Mutating a minibinder against Mycobacterium tuberculosis RelA

The target, from the bifunctional (p)ppGpp synthase/hydrolase RelA: MRSQPDRTVDVTWAPTGQSVFLVNIQVEALDRARLLSDVTRTLSDQHVNILSAAVHTTRDRIAYSRFTFEMADPSHLDSVLQSVRGISGVYDVYRVTNL

The starting binder, 94 residues long: DIFRATYEIDVYHSNPGILQEVLRRILAKFQELDDPDVLEKSLEARIEPLPGGRYVMRIRITALLKDPALAEKVRKIEYVPPGARVSRSFTLEN

The site combines an exposed strand edge with the helix beside it. The binder's second strand lies along that edge, with Lys41, Leu43, Ala45 and Ile47 making backbone hydrogen bonds to target Thr57, Val55, Ala53 and Leu51, respectively. The binder's first helix covers the adjoining surface, setting Leu23, Leu27 and Phe30 against target Ile50, Leu36 and Val55. Binder Gln31 reaches the point where a target loop turns into the helix, and hydrogen bonds to Asp31 and the backbone of Arg32, Leu35 and Leu36.

All structures and changes in binding described here come from computation, not from measurement. Each design is made from the running best and compared with it, beginning with the starting binder.

The first design, A45M, leaves predicted affinity about where it was. Methionine keeps the backbone hydrogen bond to target Ala53 but finds no packing of its own, although binder Gln20 now touches target Asn49. This position appears to work through its main chain, which either residue can supply.

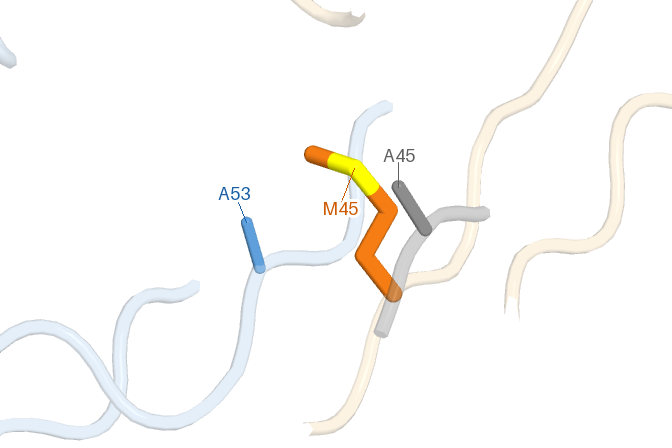
A45M beside target Ala53, with the old side chain gray, the new one orange and target residues blue. Throughout, dashed lines are the polar contacts of just the one model drawn; the text follows the consensus of the predictions, so the two can differ.

K41F, on the same strand, is also predicted to make little difference. The backbone pairing with target Thr57 survives, and lysine's packing on that residue gives way to another hydrogen bond from the binder backbone. Nearby, binder Ser42 gains a hydrogen bond to target His56 while Glu40 loses touch with Thr58, so the changes may simply cancel.

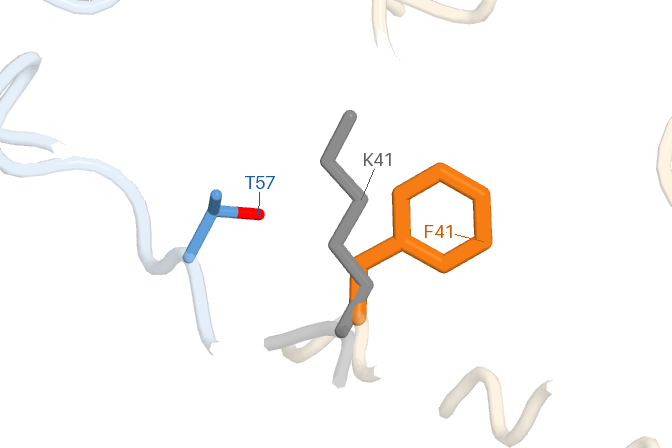
K41F with target Thr57.

With E44I, the predicted effect is neutral. Glutamate only grazes target Ala53 and Ala54, and isoleucine does no more. A hydrophobic, strand-favoring residue presumably has little to offer when it buries so little of the target.

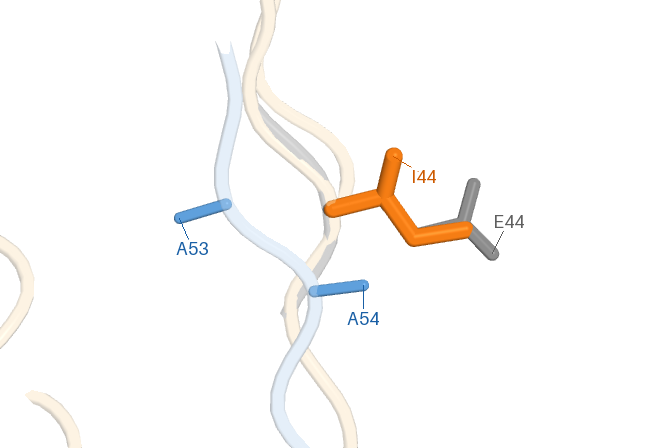
E44I near target Ala53 and Ala54, with the old binder laid onto the new pose.

Q31R is predicted to weaken binding. Arginine forms a salt bridge with target Asp31, packs against Asp31 and Arg32, and keeps the hydrogen bond to the Arg32 backbone. However, it gives up glutamine's hydrogen bonds and packing at Leu35 and Leu36. The first turn of a helix exposes backbone NH groups, which an amide oxygen can satisfy and arginine's side chain cannot. The new charge pair probably fails to repay that loss.

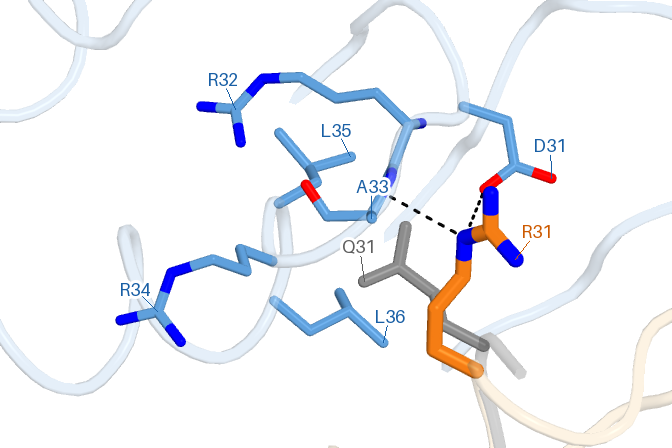
Q31R at the target segment running from Asp31 to Leu36.

L39V brings no appreciable change in predicted affinity. Leucine, at the start of the binder's second strand, rests on target Arg59, whereas the shorter valine only brushes Thr58 and Arg59. Binder Gln20 again picks up target Asn49. The leucine packing seems to be dispensable.

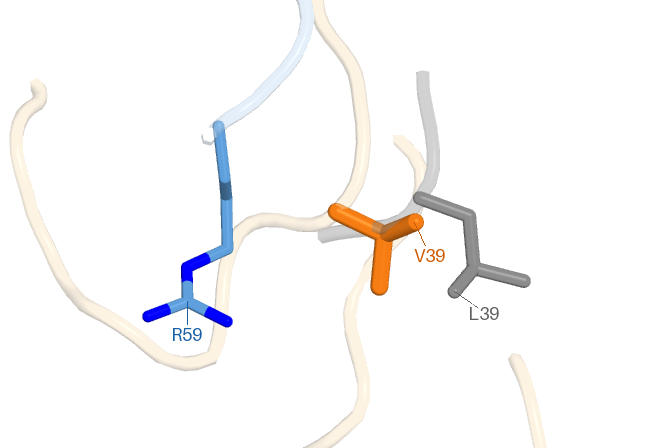
L39V beside target Arg59.

A longer side chain at that position, L39M, is likewise expected to leave affinity unaltered. Methionine lies against target Arg59 just as leucine does. Together with the valine result, this suggests a loose fit that accepts hydrophobic residues of several shapes.

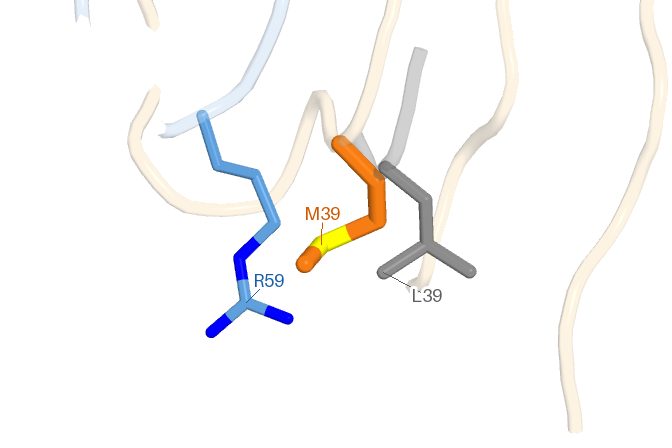
L39M with target Arg59.

For E40D, predicted binding holds steady. Glutamate packs on target His56 and Thr58; aspartate no longer reaches Thr58, but stays against His56 and hydrogen bonds to it. Either acid seems to suit this polar stretch of the target strand, and the running best is still the starting binder.

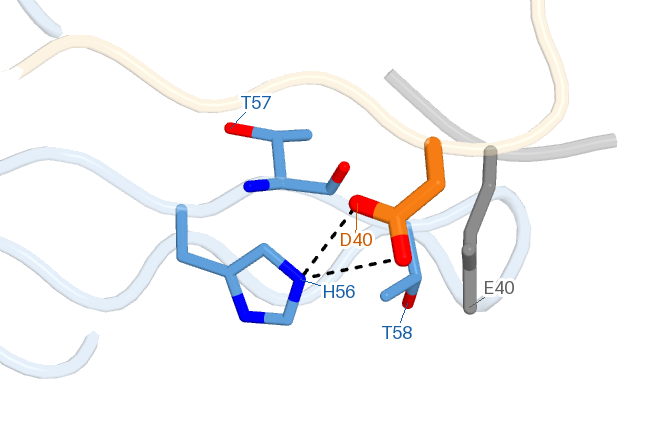
E40D alongside target His56, Thr57 and Thr58.

L64E is predicted to strengthen binding. Leu64, on the binder's third strand, has no consistent contact with the target, but glutamate forms a salt bridge with Arg59. Binder Glu40 now packs on Arg59 too, and the backbones of loop residues Asp35 and Val38 hydrogen bond to target Arg61, while binder Gln31 loses its bond to Leu35. The added negative charge plausibly helps this end of the binder settle against the two arginines. This design becomes the running best.

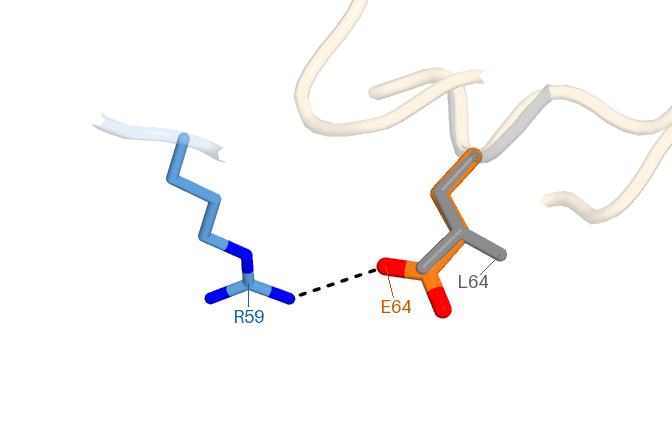
L64E with target Arg59, the old binder laid onto the new pose.

On that background, N15Q has essentially no predicted effect. Neither amide makes a lasting contact with the target from this binder loop. Binder Gln20 loses its packing on target Ile50, at no evident cost.

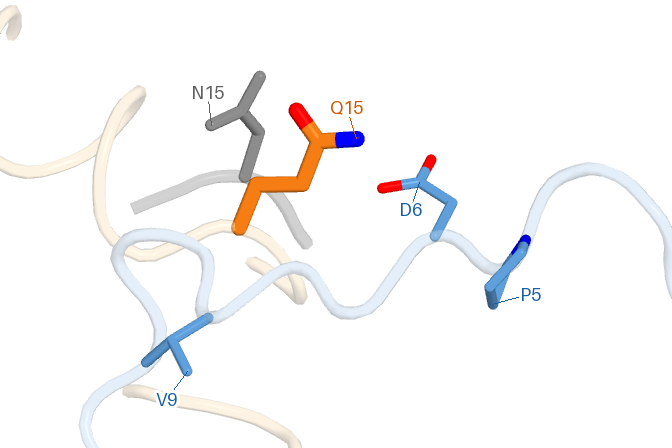
N15Q near target Pro5, Asp6 and Val9.

Predicted affinity decreases with K41E. The backbone pairing with target Thr57 remains, but the side-chain packing goes. Binder Glu40 gains a hydrogen bond to target His56 and leaves Arg59, and both loop hydrogen bonds to Arg61 disappear. Phenylalanine also lacks lysine's packing and positive charge yet was tolerated in the starting binder, so the likelier problem is the new negative charge, perhaps because target Asp31 is close by.

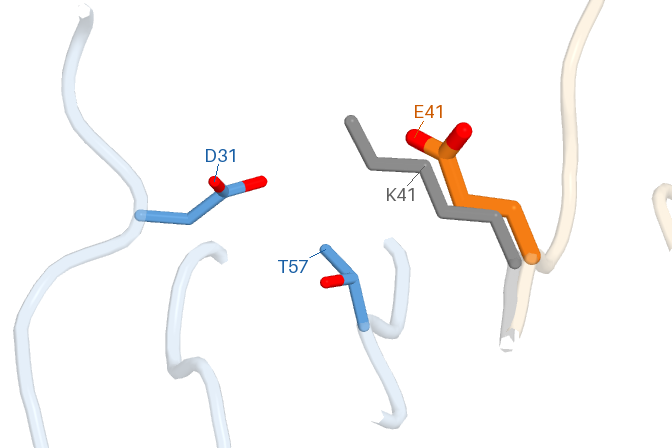
K41E with target Asp31 and Thr57.

Y55W leaves predicted binding much the same. Tyrosine, on the binder's third strand, has no stable partner on the target, while the larger tryptophan reaches Trp13. Binder Gln31 also recovers its bond to target Leu35, but the Glu64 salt bridge and the bond from Val38 to target Arg61 are lost. The aromatic contact may be offset by these losses at the other end of the interface.

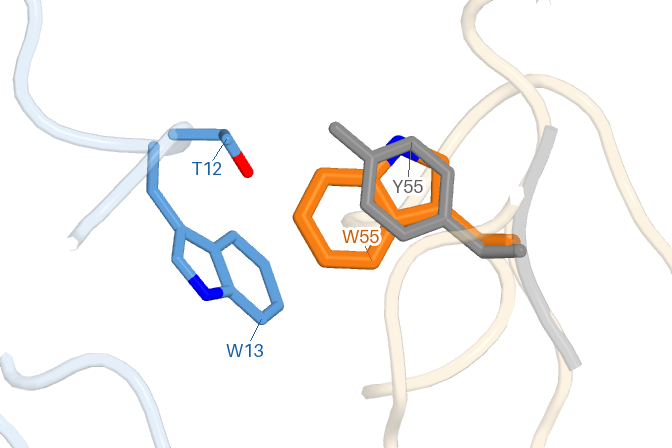
Y55W near target Thr12 and Trp13.

Y55K is no more consequential for predicted affinity. Like tyrosine, lysine makes no persistent target contact. A position that takes either a large ring or a flexible charge with so little effect is probably peripheral to binding.

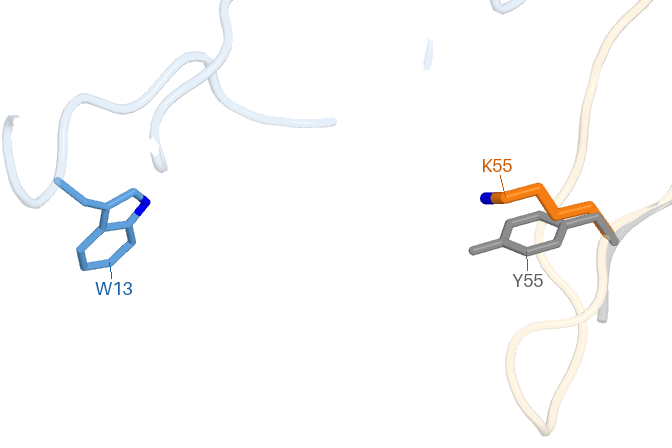
Y55K near target Trp13.

The predicted effect of E44Y is negligible. Tyrosine does pack on target Ala54, which glutamate hardly reaches, and binder Gln31 regains its bond to Leu35. An alanine on the face of a strand offers a ring very little surface, which may be why the contact goes unrewarded.

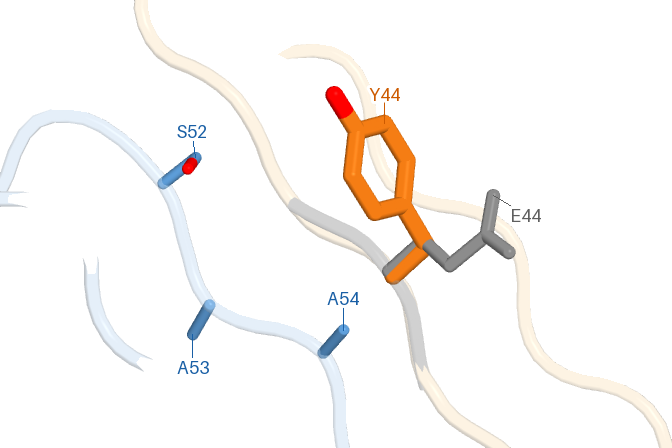
E44Y over target Ser52, Ala53 and Ala54.

L27V, in the binder's first helix, is expected to reduce affinity. Valine retains leucine's contact with target Leu36 and adds Thr40. Elsewhere, binder Leu43 gains packing on target Val55 and Gln31 bonds to Leu35, while Gln20 loses its packing on Ile50. These contacts alone do not explain the decline. Valine is smaller and less comfortable in a helix, so it may fill this hydrophobic space less well or unsettle the helix itself.

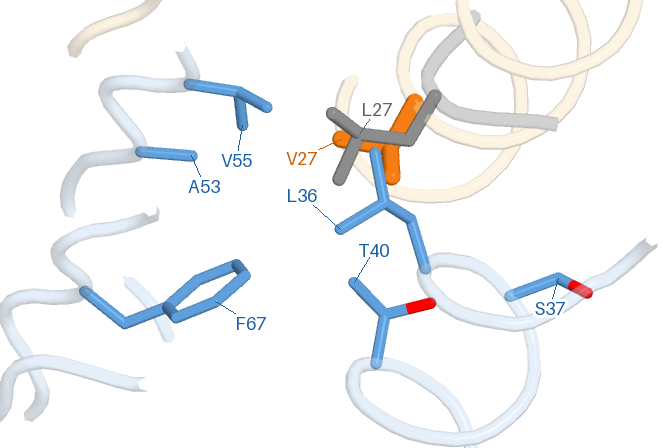
L27V among target Leu36, Thr40, Ala53, Val55 and Phe67.

E44I, now in the presence of Glu64, again leaves predicted affinity effectively unchanged. Isoleucine still only skims target Ala53 and Ala54. The bond from binder Gln31 to target Leu35 returns here too; it appears in both neutral and unfavorable designs, so it is a poor guide on its own.

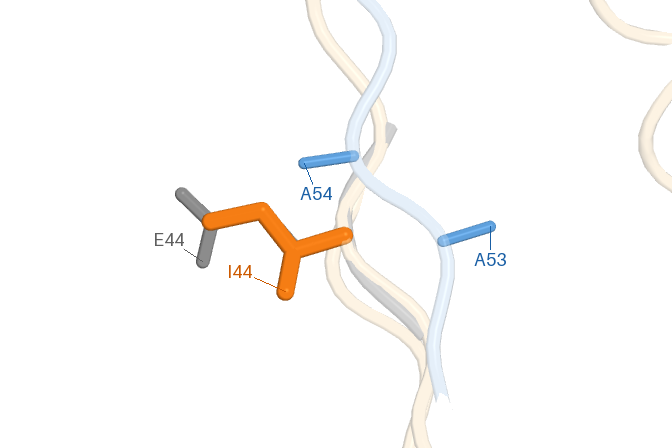
E44I beside target Ala53 and Ala54.

E40L is predicted to weaken binding greatly. In the running best, glutamate packs on target Thr58 and Arg59, whereas leucine is left with only a hydrogen bond from its backbone to Thr57. The disturbance spreads: binder Phe30 comes away from target Leu36 and Val55, and Asp35 loses its bond to Arg61. New contacts from binder Gln31 to Leu35 and Ser42 to His56 do not compensate. Since aspartate was tolerated earlier, the inference is that an acidic, or at least polar, group here helps seat the binder beside Arg59.

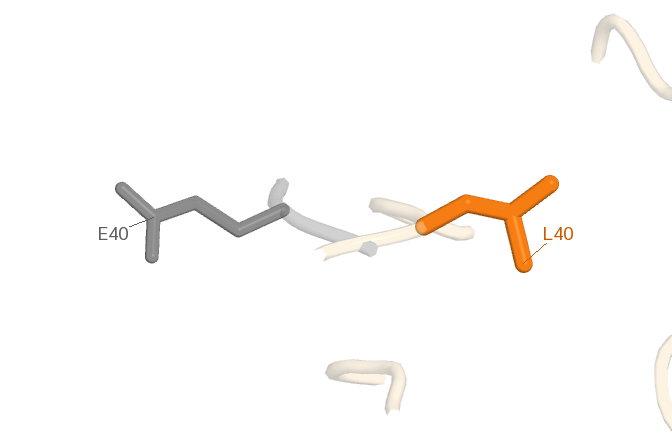
E40L, with the old binder laid onto the new pose and no target residue close enough to be drawn.

P49Q produces no real shift in predicted binding. The position lies beyond the paired part of the binder's second strand, and neither residue holds a target contact. Replacing proline frees a backbone NH, but it finds no steady partner on the target.

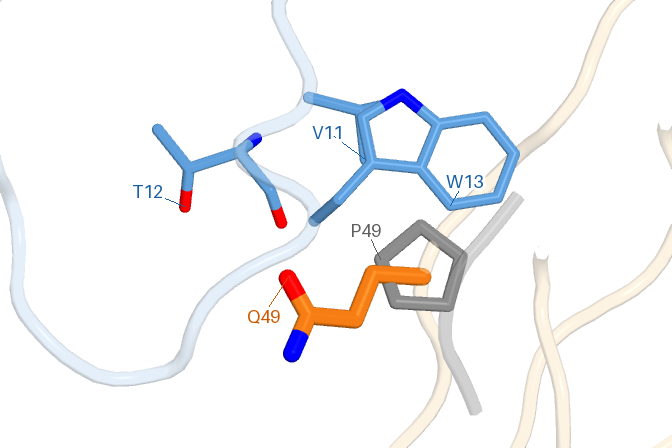
P49Q near target Val11, Thr12 and Trp13.

Predicted affinity increases with L43I. The backbone pairing with target Val55 is preserved, and isoleucine now packs against that residue as well. Branching at the beta carbon suits a strand and puts bulk close to the main chain, which probably gives a snugger fit to the valine opposite. The mutation joins L64E in the running best.

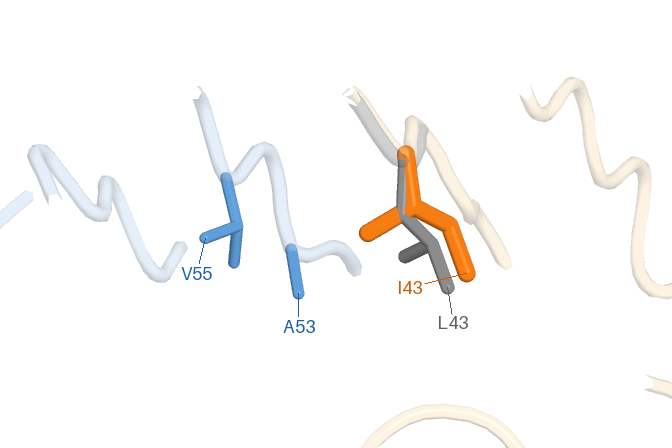
L43I with target Ala53 and Val55.

Q31N is expected to enhance affinity. Asparagine keeps the hydrogen bonds that glutamine makes in the running best, to target Asp31 and the backbone of Arg32, Leu35 and Leu36. It still packs on Leu36, though no longer on Arg34 or Leu35. As there is no new contact to credit, the gain may come from holding the same network with a shorter, less flexible side chain. This mutation is kept too.

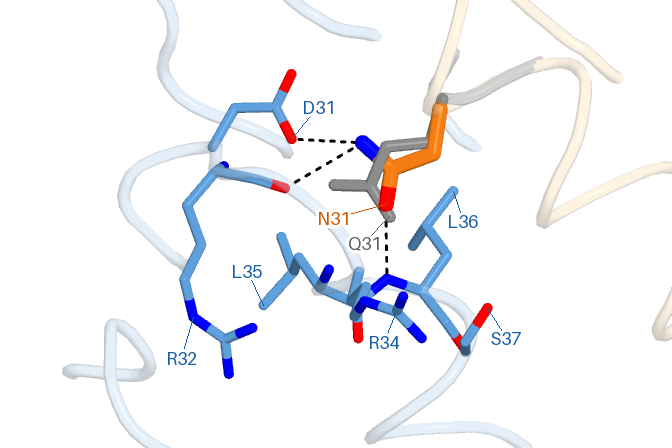
Q31N among target Asp31, Arg32, Arg34, Leu35 and Leu36.

The best design overall is Q31N/L43I/L64E, with a confidently modelled interface and much stronger predicted binding than the starting binder.

Its sequence: DIFRATYEIDVYHSNPGILQEVLRRILAKFNELDDPDVLEKSIEARIEPLPGGRYVMRIRITAELKDPALAEKVRKIEYVPPGARVSRSFTLEN

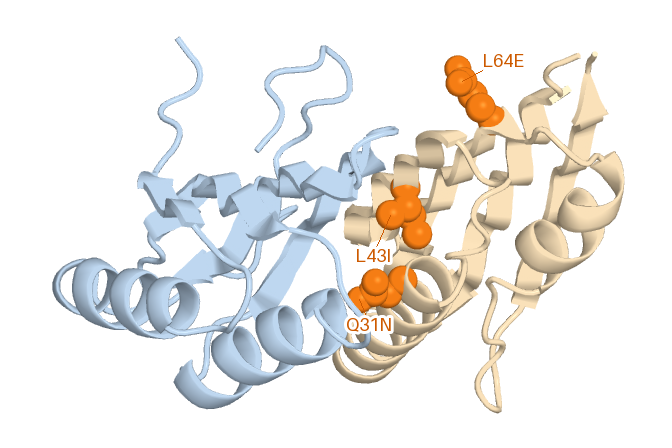
The final complex, with the target pale blue, the binder pale orange and the mutated side chains as orange spheres.

For this target, the predictions favor a binder strand paired with the exposed edge from Leu51 to Arg59, through binder positions 39, 41, 43, 45 and 47, with a helix covering the hydrophobic surface alongside. Isoleucine is preferred to leucine at 43, against target Val55, while leucine is preferred to valine at 27, against Leu36. Binder Leu23 and Phe30 complete that surface, though neither was varied. Position 31 is best served by an amide that bonds to the backbone where the target helix begins, with asparagine ahead of glutamine. Near target Arg59, the predictions favor glutamate at 64 and an acidic residue at 40.

The changes predicted to hurt are leucine at 40 above all, then arginine at 31, glutamate at 41 and valine at 27. Negative charge therefore has to be placed with care, since it is favored at 64 and disfavored at 41. Side chains at 15, 39, 44, 45, 49 and 55 tolerate the substitutions tried, and extra bulk at these positions brings no predicted gain, even when it makes a new contact.